Minibinder design against a ZapA family protein from Eubacteriales

The target was a cell division ZapA family protein from Eubacteriales, and the sequence used may represent only one domain of it. The site combined helical surfaces with a loop near the C-terminal end, and consisted of hydrophobic side chains bordered by charged ones.

Target sequence: MINDIIEIKLNGKTYRARLDMGAIAAAQFDVQKVKENMTVVEMFDSIKKENYKVINSLIIESIKRCHPQLTTEDILEDMKLKEKSVIMGQVAELIKASLPIDEDKKKEME

Starting design, a 90-residue helical minibinder: SPEVEAEEERLLEKMVAILVKIEALINRLRAIPDPNSPEARAIRAQIRALRKEFQKYRDQVLELKRRNGIPINEDLIQIDIMAKYLAQFQ

In silico complex, binder last:
Amino acid sequence: MINDIIEIKLNGKTYRARLDMGAIAAAQFDVQKVKENMTVVEMFDSIKKENYKVINSLIIESIKRCHPQLTTEDILEDMKLKEKSVIMGQVAELIKASLPIDEDKKKEME
Amino acid sequence: SPEVEAEEERLLEKMVAILVKIEALINRLRAIPDPNSPEARAIRAQIRALRKEFQKYRDQVLELKRRNGIPINEDLIQIDIMAKYLAQFQ
Repeated sequence: MINDIIEIKLNGKTYRARLDMGAIAAAQFDVQKVKENMTVVEMFDSIKKENYKVINSLIIESIKRCHPQLTTEDILEDMKLKEKSVIMGQVAELIKASLPIDEDKKKEME
Repeated sequence: SPEVEAEEERLLEKMVAILVKIEALINRLRAIPDPNSPEARAIRAQIRALRKEFQKYRDQVLELKRRNGIPINEDLIQIDIMAKYLAQFQ
């Protein structure tokens, strides 16, 4: 994937985030602490069932790809319950940017 | 309705197959030394055509849902595409 960084706004703060295989692997590791043997495909399938452990892990690990100094706790402070529908849309935007169909990021394949 | 669900699945599979083709073309493009060569330009044109075809199937999924009174959640469609796409590389 070539340029898959997007901006995510959480609780009024703007973060840069990137959903790459590193973020996916780190999120999988975190999720497996509470659900043994969960595969990456199962993780993404569970998002539509509002599995917030998966949703939050994907967002947090995507942000850490761009902000390696931030901790999980730092980012969780900005993940407010009142914004849960926005958080779901942000996972969708991370996915859209990571797929090879984003013309804004793919039109001049360098 | 089983018929609508089967048609949606077929369309999503078409979209995922297109993503796989685009990724392969991107990898070929990276291997070309001259990005302005006729070969590189032809590959970029193929990628553009495939992206339009992807959008065509996406529009068909949306129209299928609209015709059948199914609520549209574009975020969930995108998530389902990602799950199916990642399954291709297992």

All structures and outcomes described here were computed, by predicting each complex and assessing its interface, and none was measured.

In the starting model, binder Leu19 and Ile22 (helix 1), Arg51 and Phe54 (helix 2) and Tyr85 (helix 3) gathered around the target's loop residues Leu99, Pro100 and Ile101. Binder helix 3 also lay against the target's helices, meeting Phe44, Ile47, Lys48, Ala92, Ile95 and Lys96. Each step edited the current lead, meaning the best binder up to that point, and was compared with it.

Step 1. Arg30 to Phe, together with Arg51 to Val, gave a much poorer predicted binder. Binder Arg30, on helix 1, had only grazed target Met1 and Ile2, whereas Arg51 had hydrogen-bonded to the backbone of target Pro100 and rested against Ile101. The variant could not be placed on the target with confidence. A valine side chain cannot supply that hydrogen bond, which may have mattered, but the two edits were not tested separately. Neither was kept.

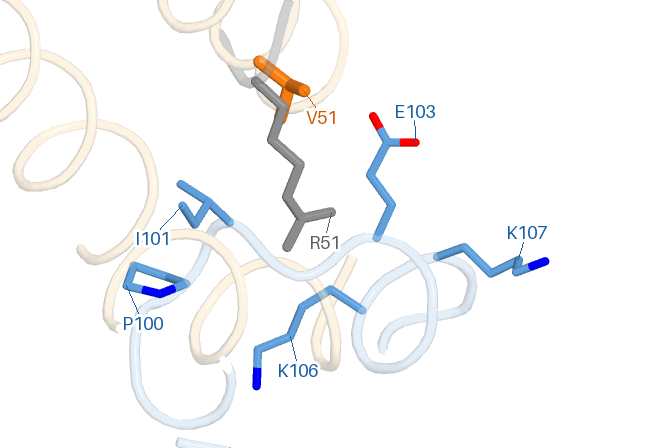
Arg51 to Val, laid onto the earlier pose near target Pro100, Ile101 and Glu103, with the old side chain gray, the new one orange and target residues blue. In every panel, a dashed line is a polar contact in that particular model; the discussion ignores those that don't recur across predictions.

Step 2. Phe54 to Gly was predicted to be damaging. The ring on helix 2 had leaned on target Ile101, and without it no reliable binding arrangement emerged. Glycine removes the side chain entirely and tends to loosen helices, so either effect could have contributed. The starting design remained the current lead.

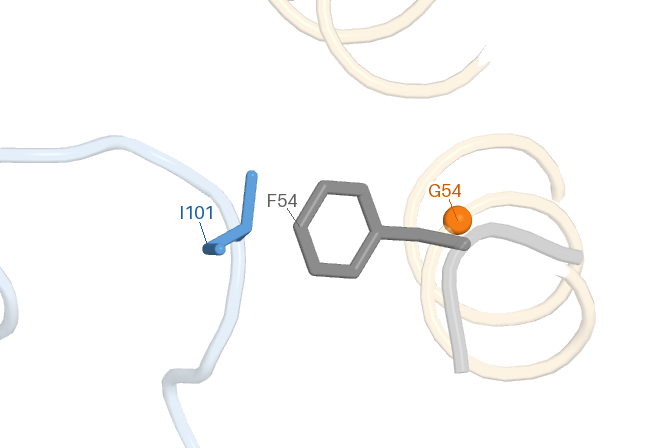
Phe54 to Gly, beside target Ile101.

Step 3. Glu23 to His and Ala83 to Glu together brought a large predicted loss. Binder Glu23, on helix 1, had made marginal contact with target Pro100, as had Ala83, on helix 3, with target Val41, Phe44 and Asp45. The variant's position on the target was uncertain. A new carboxylate near Asp45 may have been repelled, though the histidine could also have played a part. Both edits were dropped.

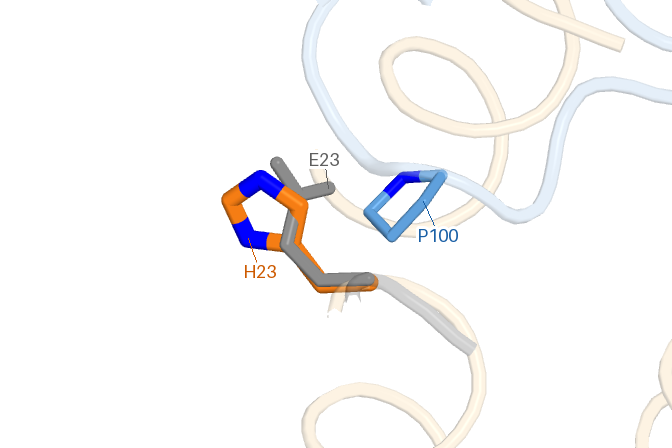
Glu23 to His, laid onto the earlier pose beside target Pro100.

Step 4. Gln90 to Arg was predicted to be harmless, with no gain. The binder's last residue had brushed target Val41, and the arginine found no lasting partner. This terminal contact apparently contributed little, and the glutamine stayed.

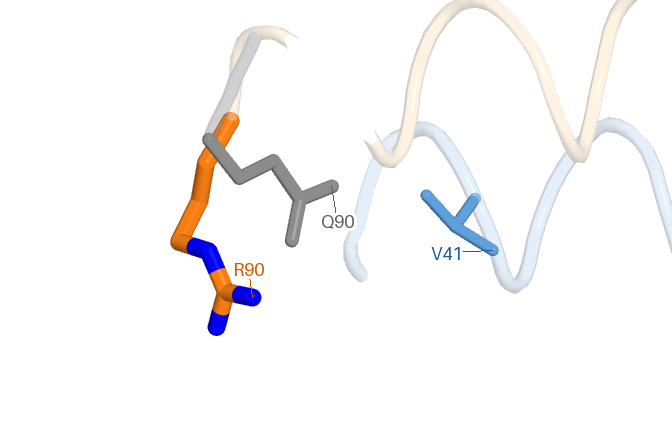
Gln90 to Arg, with target Val41.

Step 5. Gln78 to Leu made a better predicted binder. On helix 3, both side chains lay against target Ile95 and Lys96, so the partners stayed the same while the chemistry changed. A hydrocarbon side chain probably suited the isoleucine and the aliphatic stem of the lysine better than a polar amide did. This variant became the current lead.

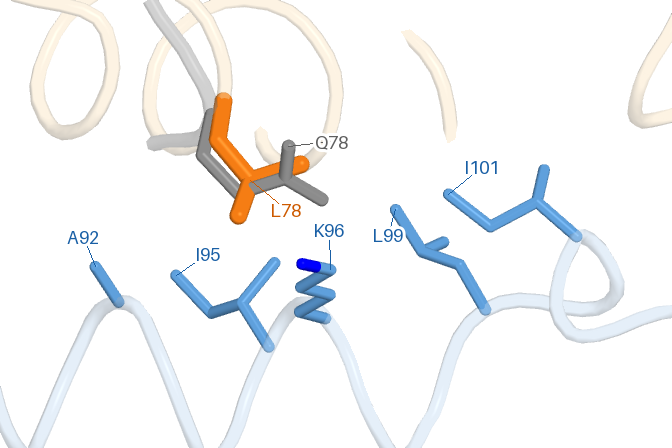
Gln78 to Leu, among target Ala92, Ile95, Lys96, Leu99 and Ile101.

Step 6. Lys84 to Arg left predicted binding essentially unchanged. Neither side chain at this helix 3 position engaged the target consistently, and the positive charge was conserved. Elsewhere, binder Gln90 lost its contact with target Val41 at no evident cost. The edit was not carried forward.

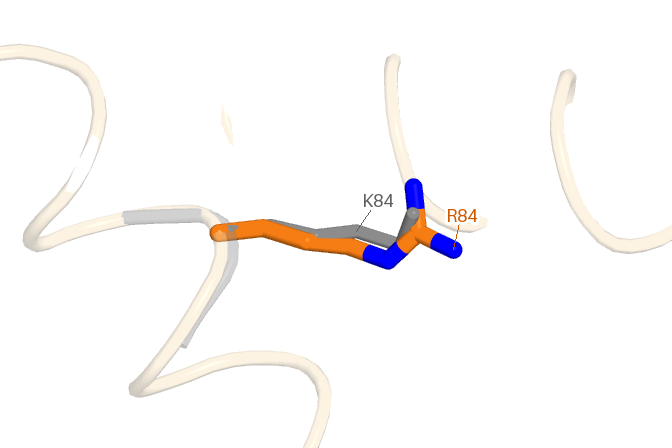
Lys84 to Arg, with no target residue close enough to be drawn.

Step 7. Arg48 to Tyr, combined with Ala83 to Met, was predicted to be very harmful. Binder Arg48, on helix 2, had just reached target Glu103, and Ala83 had sat at the edge of target Val41, Phe44 and Asp45. The binder adopted a different pose, in which neither new residue held a contact. Methionine may have been too long for the space at position 83, although the pairing left the cause open. The current lead stood.

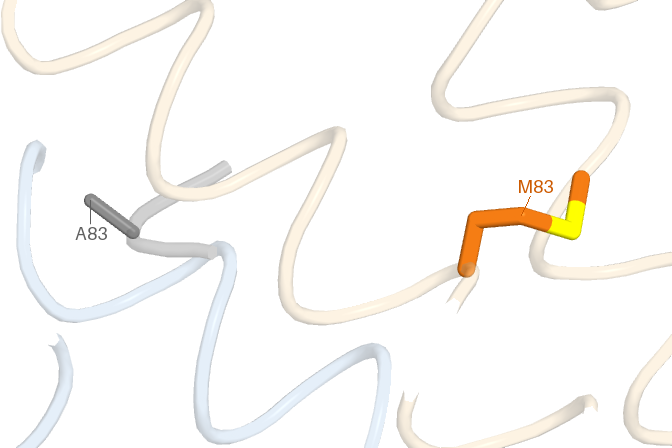
Ala83 to Met, with the old binder laid onto the new pose and no target residue near enough to be drawn.

Step 8. Leu78 to Phe was predicted to be tolerated, without benefit. The ring kept the contact with target Lys96 but exchanged Ile95 for Leu99 and Ile101, while binder Gln90 came away from target Val41. The position seemed able to use either hydrophobic side chain, with the new contacts perhaps offsetting the old. Leucine was retained.

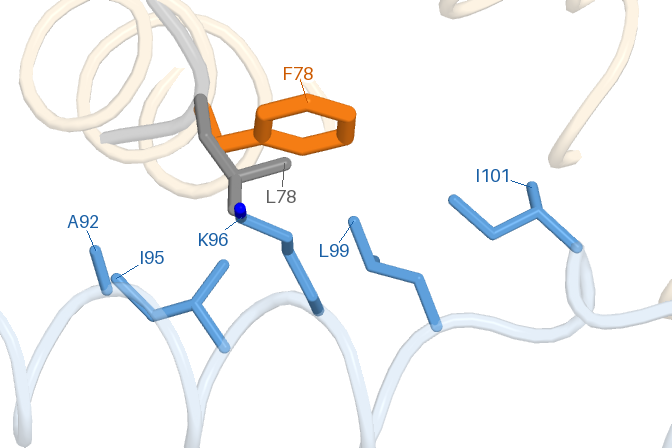
Leu78 to Phe, among target Ala92, Ile95, Lys96, Leu99 and Ile101.

Step 9. Arg48 to Lys was neutral for predicted binding. The binder's faint contact with target Glu103 disappeared, and the lysine made no persistent replacement. The arginine therefore appeared to add little that another basic residue could not. The edit was set aside.

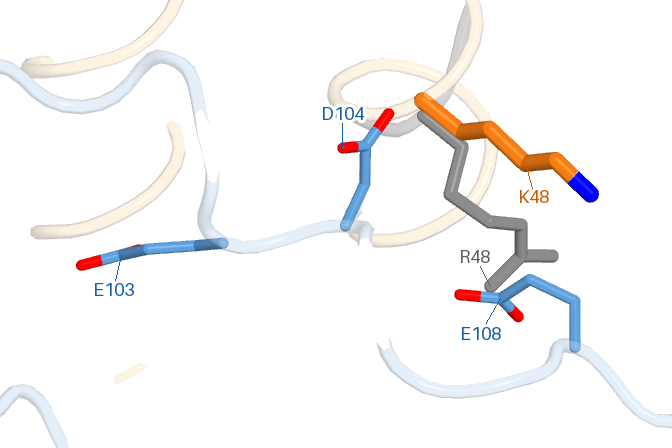
Arg48 to Lys, near target Glu103, Asp104 and Glu108.

Step 10. Pro35 to Ile with Phe54 to Val produced neither a predicted gain nor a loss. Position 35, in a binder loop, had no regular target partner in either form, and Val54 gave up the contact with target Ile101. Binder Leu86 picked up target Ile24, while binder Leu19 and Gln90 lost target Leu99 and Val41, respectively. A ring at position 54 thus seemed dispensable in this combination, suggesting that glycine had cost more than one contact. Neither edit was adopted.

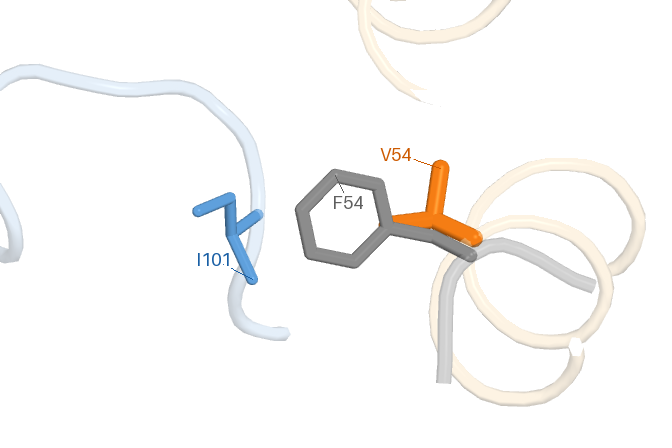
Phe54 to Val, beside target Ile101.

Step 11. Leu19 to Phe gave a far poorer predicted binder. This helix 1 position touched target Leu99, Pro100 and Ile101 both before and after, but binder Tyr85 lost its contact with Leu99. The larger, flat ring may have disturbed the fit around the target loop, although the contacts hardly accounted for so large an effect. Leucine stayed.

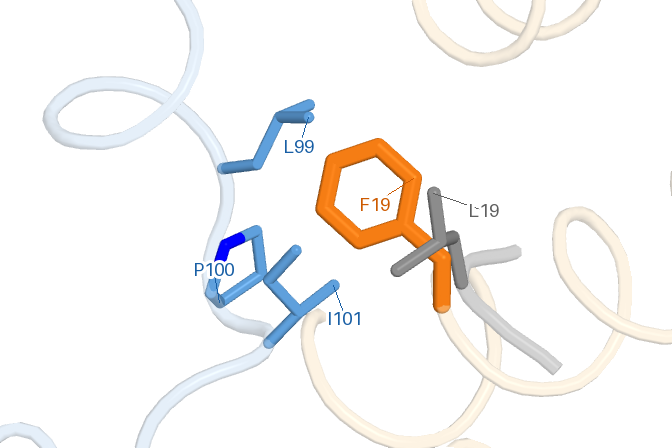
Leu19 to Phe, against target Leu99, Pro100 and Ile101.

Step 12. Ala83 to Leu and Ala87 to Arg were together predicted to be strongly damaging. Both helix 3 alanines had lightly touched target Val41, with Ala83 also near Phe44 and Asp45. The pose shifted, leaving Leu83 without a stable partner and Arg87 skimming target Lys107. Binder Leu19 parted from target Leu99, binder Ile79 from target Ile95, and binder Asp80 from target Asp45. Added bulk on this face plausibly displaced the helix, and the pair was discarded.

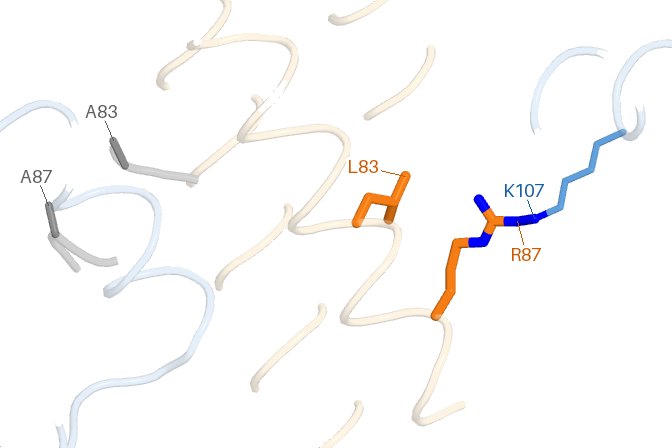
Ala83 to Leu and Ala87 to Arg, with target Lys107 and the old binder laid onto the new pose.

Step 13. Pro35 to Lys, together with Phe54 to Tyr, was predicted to be advantageous. Loop position 35 still had no steady partner, and Tyr54 lay on target Ile101 as phenylalanine had. Binder Gln90 lost target Val41. Tyrosine kept the ring while adding a hydroxyl that might suit the polar surroundings of the target loop, but this step alone could not apportion the credit. Both edits entered the current lead.

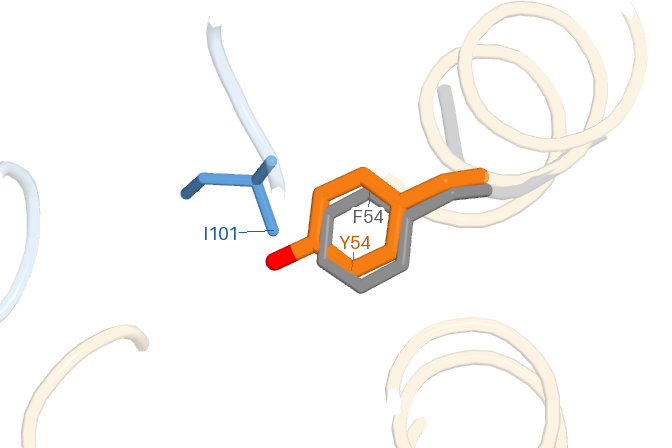
Phe54 to Tyr, beside target Ile101.

Step 14. Leu86 to Gln brought a predicted gain. Near the end of helix 3, the glutamine preserved leucine's contact with target Phe44 and added Val40, and binder Gln90 regained target Val41. Although polar at its tip, glutamine reaches farther than leucine and can pack through its methylene groups, which may have given a better fit here. The edit was carried forward.

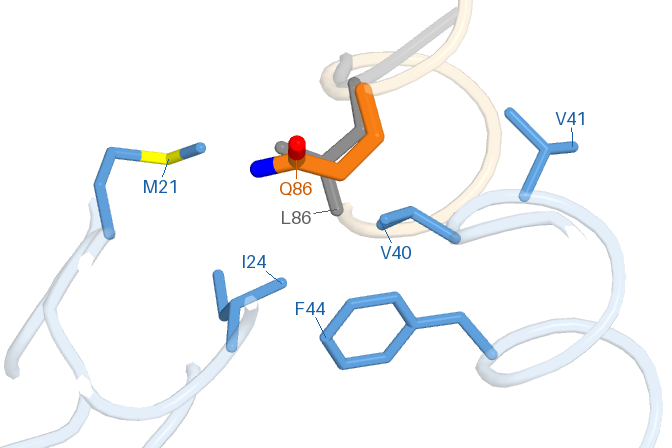
Leu86 to Gln, with target Met21, Ile24, Val40, Val41 and Phe44.

Step 15. Ala83 to Asp was predicted to be severely harmful. In the current lead, Ala83 rested on target Phe44. Aspartate kept that contact but put a negative charge close to target Asp45, making repulsion a likely cause. Binder Asp80 was no longer near Asp45, and binder Gln90 lost target Val41. As a single edit, this showed that position 83 alone could produce a large predicted loss. Alanine was kept.

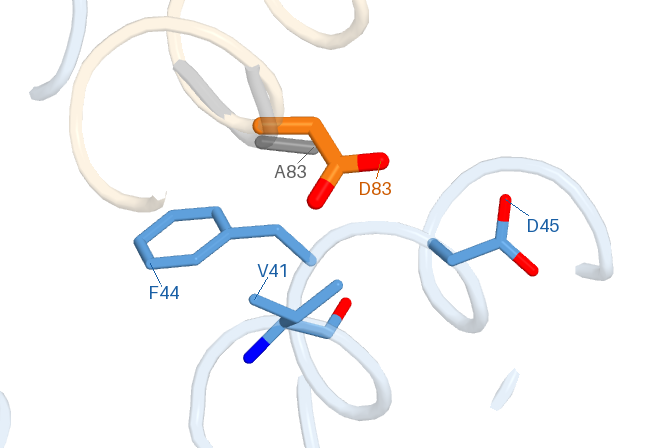
Ala83 to Asp, facing target Val41, Phe44 and Asp45.

Step 16. Leu76 to Met made no appreciable difference to predicted binding. The methionine on helix 3 maintained the contact with target Lys48 and also reached target Met88. The added contact did not translate into an advantage, and the current lead was unchanged.

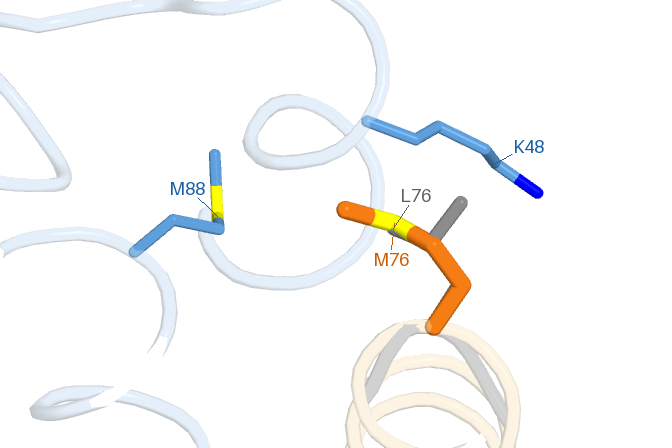
Leu76 to Met, with target Lys48 and Met88.

Step 17. Ala83 to Thr was predicted to be tolerated, on a par with the current lead. In place of alanine's contact with target Phe44, threonine lay against target Asp45 and hydrogen-bonded to its backbone. Binder Asp80 also ceased to sit near that like charge. A fairly small, uncharged side chain apparently fitted where aspartate had not, but the edit was not taken up.

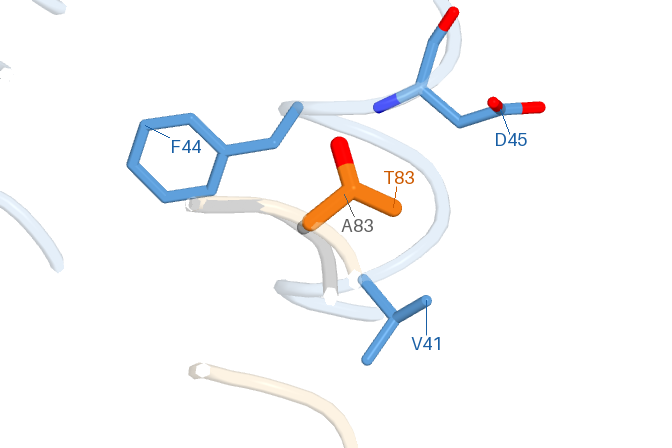
Ala83 to Thr, facing target Val41, Phe44 and Asp45.

Step 18. Tyr54 to Phe yielded a poorer predicted binder. Either ring contacted target Ile101, but without the hydroxyl, binder Arg51 lost its hydrogen bond to the Ile101 backbone and its contact with target Glu103. Because binder Lys35 remained, this reversal isolated a contribution from the tyrosine, which may have helped to align Arg51 with the target loop. Tyr54 was retained.

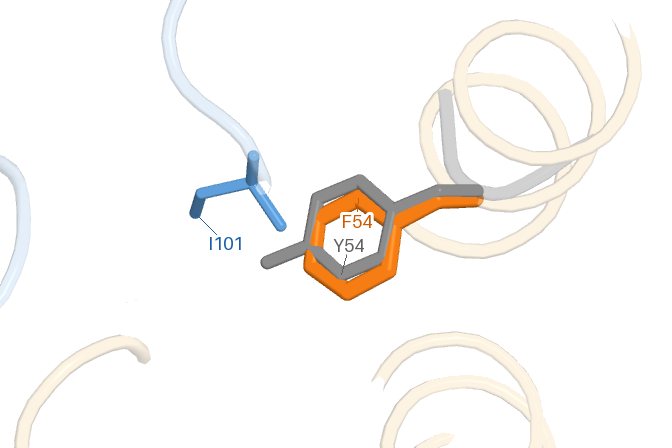
Tyr54 to Phe, beside target Ile101.

Step 19. Ile79 to Val was predicted to be helpful. Valine, one carbon smaller, kept both contacts with target Ile47 and Ile95, and the neighbouring binder Leu78 gained target Ala92. Trimming the side chain may have let helix 3 settle more snugly on the target. This variant became the current lead.

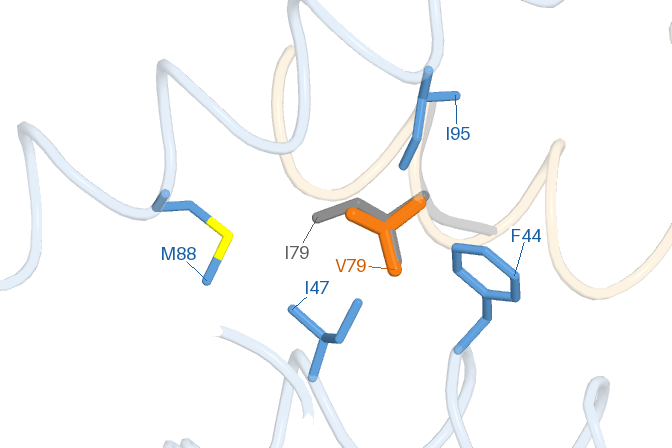
Ile79 to Val, among target Phe44, Ile47, Met88 and Ile95.

The best design overall came from step 19 and was a much better predicted binder than the starting design, with a confidently modelled interface. It carried Pro35 to Lys, Phe54 to Tyr, Gln78 to Leu, Ile79 to Val and Leu86 to Gln.

Final sequence: SPEVEAEEERLLEKMVAILVKIEALINRLRAIPDKNSPEARAIRAQIRALRKEYQKYRDQVLELKRRNGIPINEDLILVDIMAKYQAQFQ

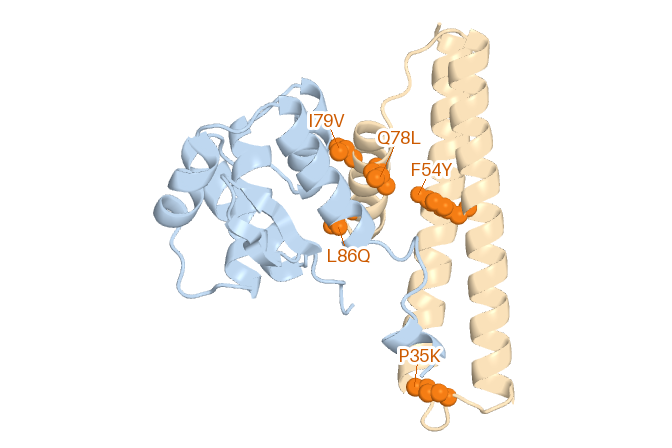
The whole final complex, with the target pale blue, the binder pale orange and the side chains that differ from the start as orange spheres.

The predictions favored a binder that engaged both the target's loop and its helices. At the loop, binder Leu19, Ile22, Tyr54 and Tyr85 covered target Leu99, Pro100 and Ile101. Leucine was strongly preferred to phenylalanine at position 19, and tyrosine was preferred to phenylalanine at 54. Binder Arg51 hydrogen-bonded to the backbone of target Pro100, Ile101 and Asp102 and formed a salt bridge with Glu108, which argued for keeping arginine, although it was never edited alone. Binder Ile26, Leu29 and Arg44 also met target Glu108 but went untested.

Against the target's helices, the predictions favored closely fitted side chains on binder helix 3. These were leucine or phenylalanine at 78 beside target Lys96, a compact valine at 79 against target Ile47 and Ile95, and glutamine at 86 against target Val40 and Phe44. Position 83 did best with a small, uncharged alanine or threonine. Binder Met82 added hydrophobic contacts and binder Asp80 a salt bridge to target Lys48, though neither was varied. The clearest things to avoid were a negative charge at 83 next to target Asp45, phenylalanine at 19 and glycine at 54. Bulky residues at 83 and the removal of Arg51 also accompanied large predicted losses, but were only tried alongside other edits.